# Side-chain changes in a minibinder for a Massilia DUF6396 protein

The starting design was a helical minibinder of 70 residues that rested mainly through helices 1 and 3 on its target, a DUF6396 domain-containing protein from Massilia. All structures and binding outcomes described here were computed, and none was measured experimentally.

Target sequence: MALAGAYLKAERCDAEEAMVMCAYKQGHGPAAYDLGVTARLFKNFAAALEYYQAGTRFGSKESAAALMFIFDTEEWSLRDKQDQVALREIGIMPDTERKSRYDQISDALDLNPDLKLIRLDQVLPLPPAELPTWKGIQDVIEPDPEGPPSY

Starting design: MDLSELSDKDMQREFARRLREAPPEDRRAVAAEILRAVAESDSRFLRAEIASLFPELYPELKAIERRRRR

Computed backbone of the complex, before any changes:
């Protein structure tokens, strides 16, 4: 069942686009991904990256994969030259390490979409921030300091 | 855990490889063929990634998606 079909019954939002924004504000990963896709198609790359980063934080493996491909040197050469320039102007360049980290996160979310990526912004701050070192995916998934969450 | 099925990520890697291996003058035609194939799939990710690489194909994608919904 499509996510859009599910939230049309919510009655909290009046239009389909407004419903996606409403779901995003509530932390729904698929909504964040959809907003990122739309922003990217309208060439609002800064917003697209922010939506994809939020989507990754919310558990969207598709958002993580989209970010992985944005930093992928091999896909970069296929992009429109104007898009390459626009991305570089906001500090986005091919980056093998960022690609690798998002690739690993996307795989982890594929296996467990409920992962809590508490430290995502600390290990993968969006450019122009410098990329800090990390020891691996465990640095994104911090142990629960208050004990296991109640489910 | 290597529970292998060809993921959407791996499909996109393969599509990108095909596009890079094609002569530059043929890439738009190859992208259009890929778009038609992924437009019949349930994967919004693959459709979005191809349309992002070739934005001029977005109207064709929307037309295909409207026909599928009908």
């Amino acid at each position: 069942m499509a996510l859009a079909g599910a939230y049309l019954k919510a009655e909290r939002c009046d239009a389909e686009e407004a419903m996606v924004m409403c779901a995003y504000k509530q932390g729904h990963g698929p909504a964040a991904y959809d907003l990122g896709v739309t922003a990217r198609l309208f060439k609002n790359f800064a917003a697209a990256l922010e939506y994809y980063q939020a989507g990754t934080r919310f558990g969207s493996k598709e958002s993580a994969a989209a970010l992985m491909f944005i930093f992928d040197t091999e896909e970069w050469s296929l992009r429109d030259k104007q898009d390459q320039v626009a991305l570089r102007e906001i500090g986005i360049m091919p980056d093998t390490e960022r690609k690798s980290r998002y690739d690993q996160i996307s795989d982890a979310l594929d296996l467990n979409p409920d992962l809590k990526l508490i430290r995502l912004d600390q290990v993968l701050p969006l450019p122009p921030a410098e990329l800090p070192t990390w020891k691996g995916i465990q640095d994104v998934i911090e142990p629960d300091p208050e004990g296991p969450p109640s489910y | 855990m290597d529970l292998s099925e060809l993921s959407d990520k791996d499909m996109q890697r393969e599509f990108a490889r095909r596009l890079r291996e094609a002569p530059p003058e043929d890439r738009r035609a190859v992208a259009a063929e890929i778009l038609r194939a992924v437009a019949e799939s349930d994967s919004r990710f693959l459709r979005a990634e191809i349309a992002s690489l070739f934005p001029e194909l977005y109207p064709e994608l929307k037309a295909i998606e409207r026909r599928r919904r009908r």

Binder helix 1 presented K9, R13 and R20 to acidic target residues, with K9 pairing with D103 and D107, R13 with D103, and R20 with E74. On helix 3, F45 lay among target Y33, E62, A65 and F69, while R44 and E49 formed salt bridges with target D34 and R40, respectively. Below, residues belong to the binder unless marked as the target's.

## Round 1: R20→K/L53→S

R20→K/L53→S, when placed in the starting design, shifted predicted binding very unfavorably. R20 had paired with target E74, and both replaced residues had rested on target L78. The variant could not be placed reliably. Lysine's shorter reach or the loss of leucine's nonpolar surface may have been responsible.

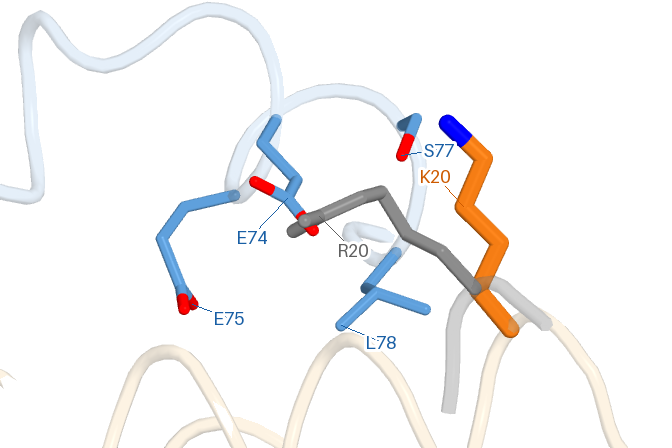
R20→K beside target E74, E75, S77 and L78, with the old side chain gray, the new one orange and target residues blue. Here and below, any dashes link polar atoms that lie close in one sampled model; some don't hold up in repeat predictions, and the text doesn't count them.

## Round 2: Q12→I/A51→F

Of the starting design and the Q12→I/A51→F variant, the better predicted binder was the starting design. Isoleucine stayed against target F69 but could not keep glutamine's hydrogen bond to target E75. On helix 3, F51 met target L41 more fully than alanine had, while F45 lost contact with target F69. Either the missing polar group or the added bulk could have been costly.

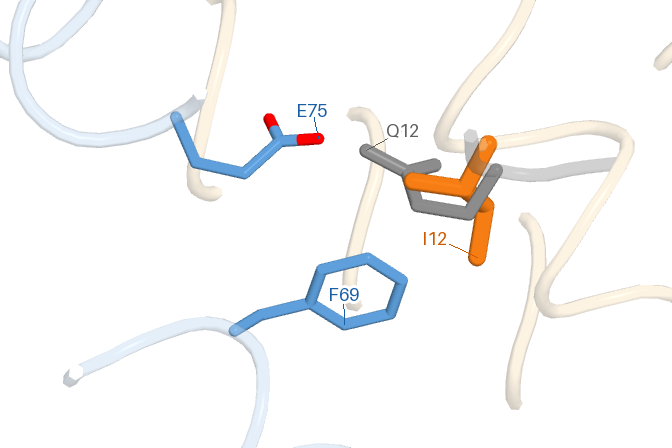
Q12→I beside target F69 and E75.

## Round 3: Q12→D/R20→Y

Given Q12→D/R20→Y, the variant was expected to fall far short of the starting design in binding. No dependable pose emerged. The changes put a negative charge where Q12 had bonded to target E75 and removed the positive partner of target E74, both plausibly unwelcome on this acidic surface.

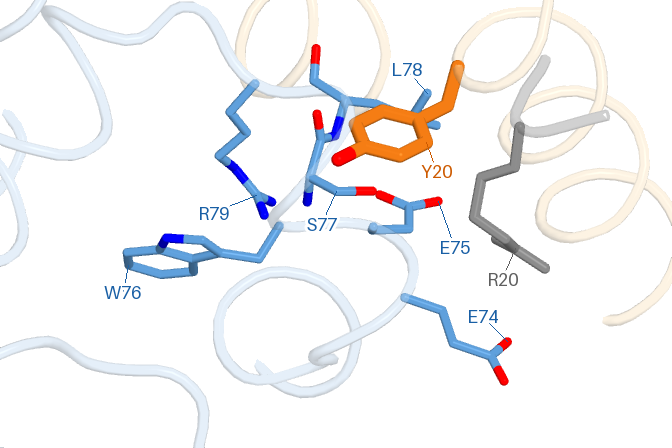
R20→Y, laid onto the earlier design's pose, near target E74, E75, S77 and L78.

## Round 4: A16→N

Introducing A16→N into the starting design shifted predicted binding favorably. Alanine on helix 1 had simply rested against target E75, whereas asparagine hydrogen-bonded to it and also reached target L78. A neutral amide probably suited the spot because it can donate to a carboxylate without adding charge. This variant became the best design so far.

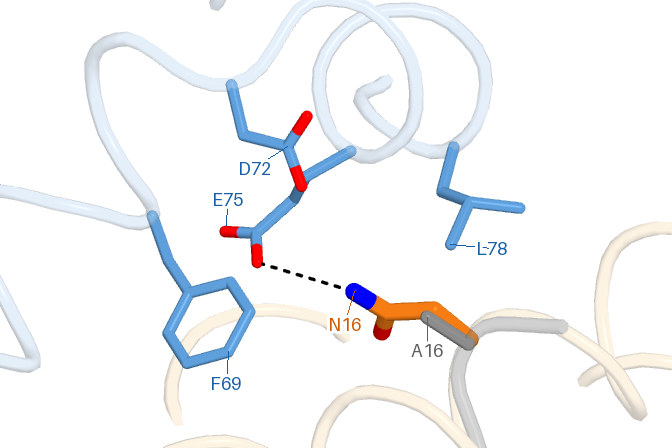
A16→N beside target F69, D72, E75 and L78.

## Round 5: K9→Y

Between the best design so far and its K9→Y variant, the former was predicted to bind far better. Lysine had run along target A65, M68, F69 and S106, bonding to the backbone of target D103 and pairing with the carboxylates of target D103 and D107. The variant had no trustworthy pose, suggesting that a bulky neutral ring could not replace a slender chain with a charged tip.

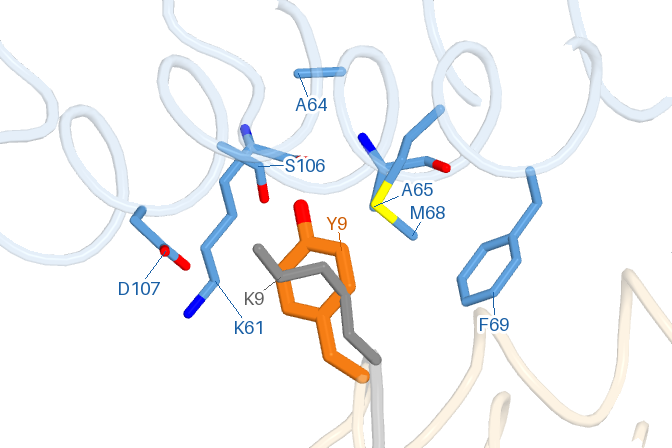
K9→Y, laid onto the earlier design's pose, near target A65, M68, F69, S106 and D107.

## Round 6: K9→E

With K9→E, the variant was expected to bind far more weakly than the best design so far. Its position on the target was uncertain. Glutamate would face target D103 and D107 with their own charge, probably turning attraction into repulsion.

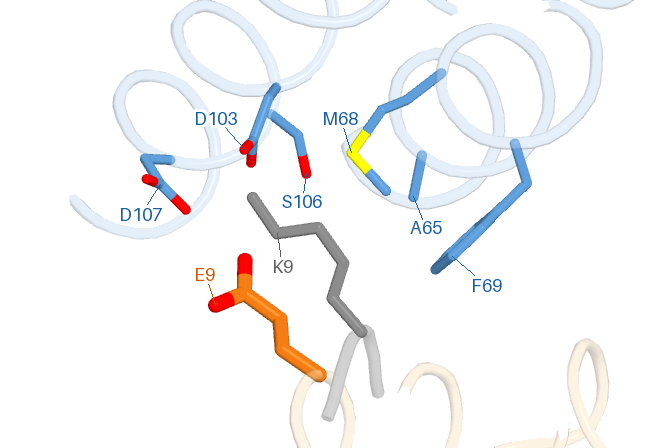
K9→E, laid onto the earlier design's pose, near target M68, F69, D103 and D107.

## Round 7: A48→R

A48→R, when placed in the best design so far, left predicted binding about where it was. Arginine kept alanine's contact with target V37, reached target Y33 and formed a salt bridge with target D34. The added contacts did not explain the unchanged result, and the change was not kept.

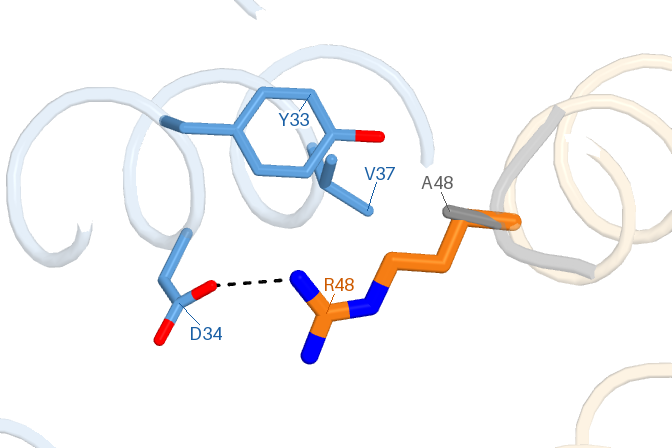
A48→R beside target Y33, D34 and V37.

## Round 8: R44→K

Of the best design so far and the R44→K variant, neither was clearly the better predicted binder. Lysine preserved the salt bridge to target D34 and added contact with target Y33. Either positive side chain apparently served, and R44 was retained.

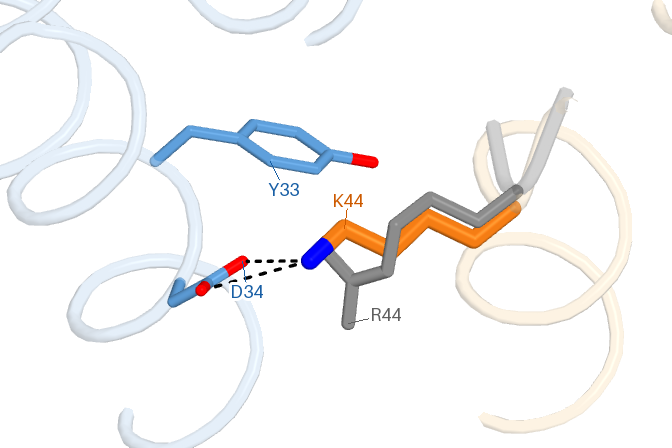
R44→K beside target Y33 and D34.

## Round 9: S52→Q

Given S52→Q, the variant was expected to roughly equal the best design so far in binding. Serine on helix 3 had leaned on target R40. Glutamine added hydrogen bonds to target R40 and Y52 and touched target L41. The cost of ordering and desolvating a longer polar chain may have offset these gains, and serine stayed.

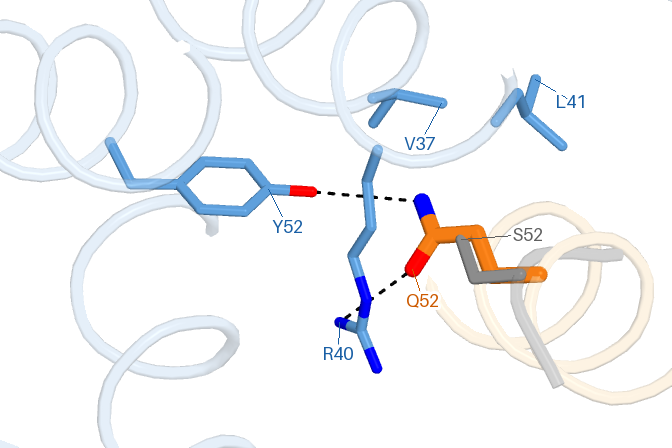
S52→Q beside target V37, R40, L41 and Y52.

## Round 10: S52→D

Placing S52→D in the best design so far shifted predicted binding unfavorably. Aspartate gained salt bridges to target R40 and R79 but also sat near target E75 and D83, and Q12 lost its hydrogen bond to target E75. In this patch of mixed charge, repulsion may have outweighed attraction.

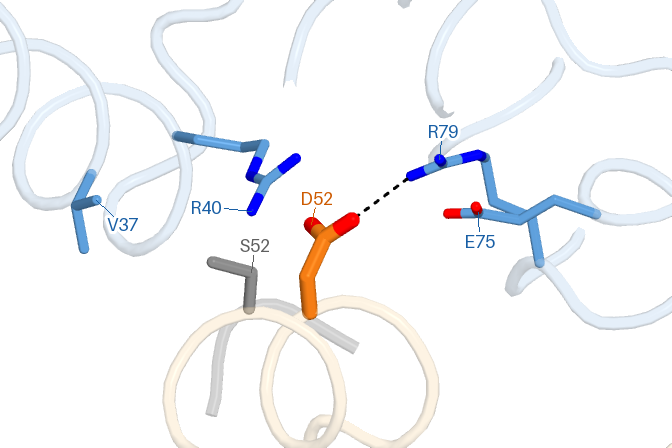
S52→D beside target V37, R40, E75 and R79.

## Round 11: R20→F/R44→K

Between the R20→F/R44→K variant and the best design so far, the latter was the better modelled binder. K44 still paired with target D34. F20 touched target E74 but gave up the salt bridge to it and the contact with target L78. Since R44→K alone had been neutral, the change at position 20 was the likelier cause.

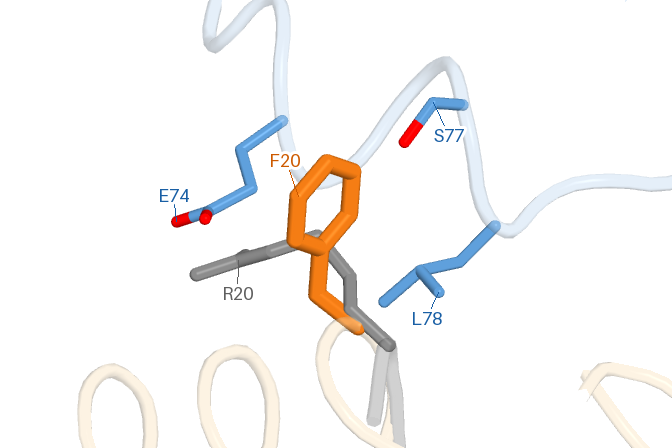
R20→F beside target E74, S77 and L78.

## Round 12: A48→H/S52→G

Given A48→H/S52→G, the variant was expected to surpass the best design so far in binding. Histidine kept the contact with target V37, lay against target Y33 and hydrogen-bonded to it, while glycine only grazed target R40. A polar ring is a plausible partner for tyrosine, but neither change was tested alone. Both were carried forward with N16.

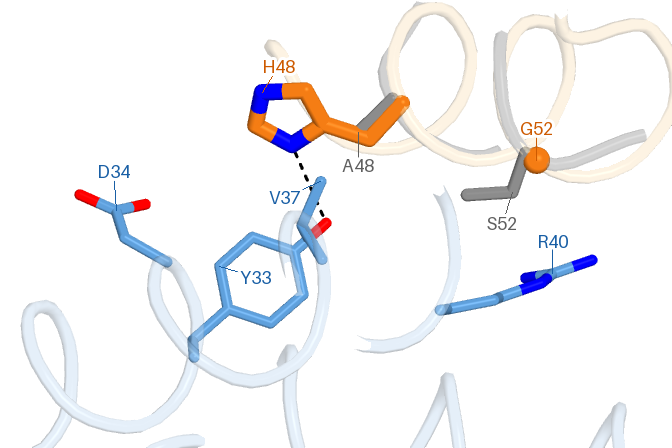
A48→H/S52→G beside target Y33, D34, V37 and R40.

## Round 13: R20→P/F45→K

R20→P/F45→K, when placed in the best design so far, sharply weakened predicted binding. No reliable complex was obtained. Proline removed the charge facing target E74 and may have distorted helix 1, while lysine brought a charge to the largely nonpolar site that F45 had filled.

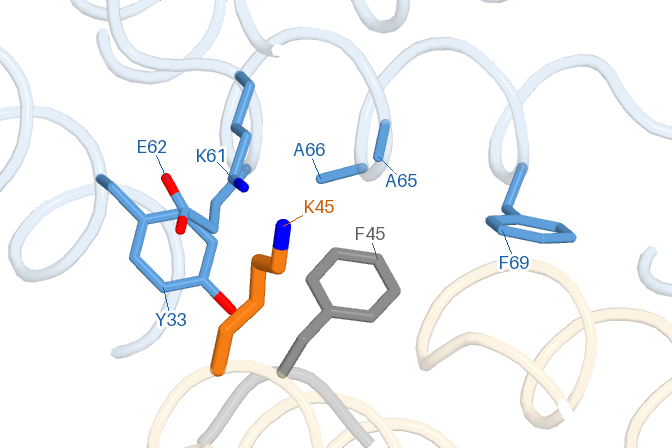
F45→K, laid onto the earlier design's pose, near target Y33, E62, A65, A66 and F69.

## Round 14: F45→A

Of the best design so far and its F45→A variant, the former was by far the better predicted binder. The ring had spanned target Y33, E62, A65, A66 and F69, of which alanine reached only Y33. Q12 also lost its bond to target E75. The drop suggested that F45 anchored helix 3 by filling this site.

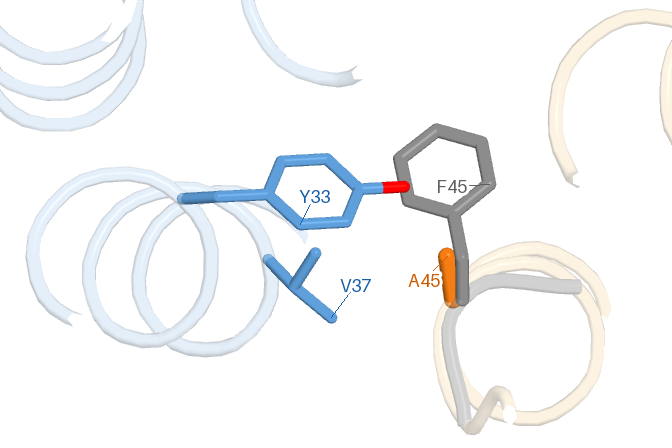
F45→A, with the old binder laid onto the new pose, near target Y33 and V37.

## Round 15: R20→M

With R20→M, the variant was expected to fall short of the best design so far in binding. Methionine lay against target S77 and L78 but could not pair with target E74, and the hydrogen bonds from Q12 and H48 to the target disappeared. As with phenylalanine, nonpolar contact seemed a poor substitute for arginine's salt bridge.

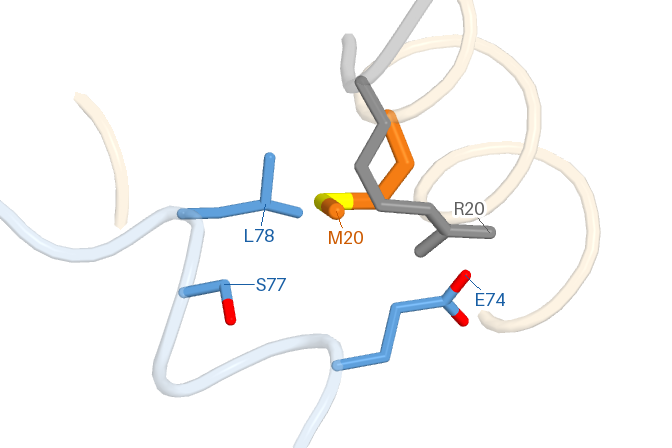
R20→M beside target E74, S77 and L78.

## Round 16: E49→Y/L53→W

Introducing E49→Y/L53→W into the best design so far shifted predicted binding very unfavorably. Tyrosine traded the salt bridge with target R40 for simple contact and a hydrogen bond to target E75. Tryptophan pressed on target E75, L78 and R79, where leucine had only skimmed the surface. The binder moved and F45 lost contact with target E62, so the larger rings may not have fitted the earlier arrangement.

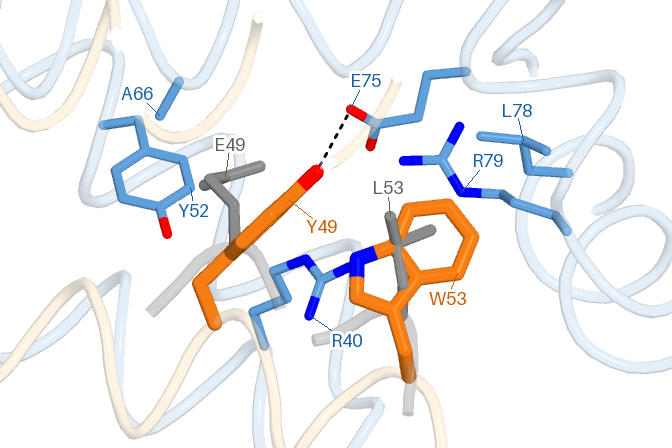
E49→Y/L53→W beside target R40, Y52, E75, L78 and R79.

## Round 17: A51→Y

Between the A51→Y variant and the best design so far, the latter was predicted to bind far better. Tyrosine lay on target L41, which alanine had scarcely reached, but F45 lost contact with target A66 and Q12 lost its bond to target E75. As in round 2, a large ring here may have disturbed the seating of F45.

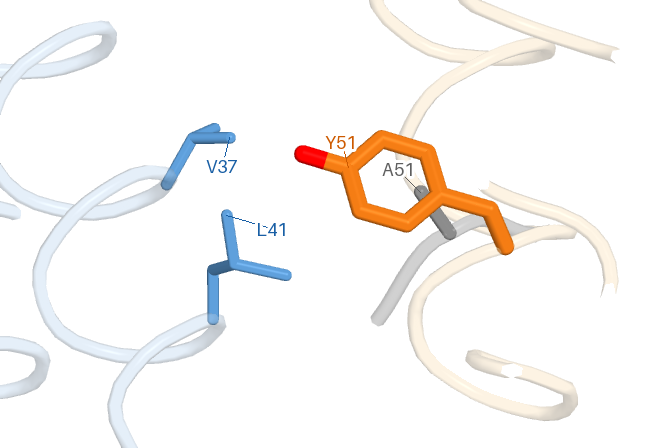
A51→Y beside target V37 and L41.

## Round 18: E49→Q/A51→V

Given E49→Q/A51→V, the variant was expected to bind better than the best design so far. Glutamine made only light contacts, giving up the salt bridge to target R40 but removing a negative charge near target E75. Valine reached target L41 without aromatic bulk. Elsewhere, L53 settled against target R79 and N16 lost its hydrogen bond to target E75. Relief of repulsion, compact packing or both may have helped, and the two changes were kept together.

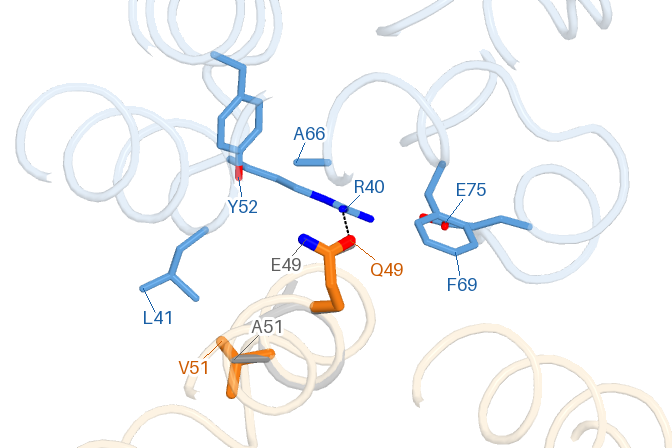
E49→Q/A51→V beside target R40, L41, Y52, F69 and E75.

## The final design and what the target favored

The best design overall carried A16→N/A48→H/E49→Q/A51→V/S52→G. It had a confidently modelled interface and was predicted to bind far better than the starting design.

Final design: MDLSELSDKDMQREFNRRLREAPPEDRRAVAAEILRAVAESDSRFLRHQIVGLFPELYPELKAIERRRRR

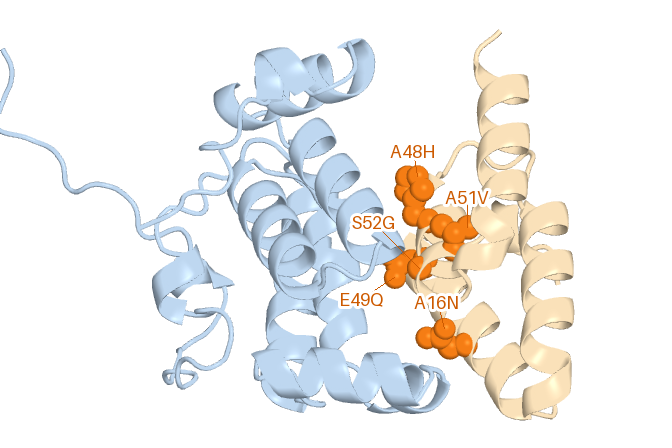
The final complex, with the target pale blue, the binder pale orange and side chains that differ from the start as orange spheres.

The predictions favored keeping a lysine at position 9 to reach target D103 and D107, and a phenylalanine at 45 to fill the site between target Y33 and F69. They also favored arginine at 20 opposite target E74, whereas either arginine or lysine served at 44 opposite target D34.

Around these anchors, they favored a small neutral amide at 16, near target E75 and L78. On helix 3 they favored histidine at 48 with glycine at 52, and glutamine at 49 with valine at 51, each supported only as a pair. They disfavored new acidic side chains near target E75, aromatic rings at 51, and large rings at 49 and 53 together. Added contacts alone did not assure better predicted binding, particularly when F45 lost some of its own.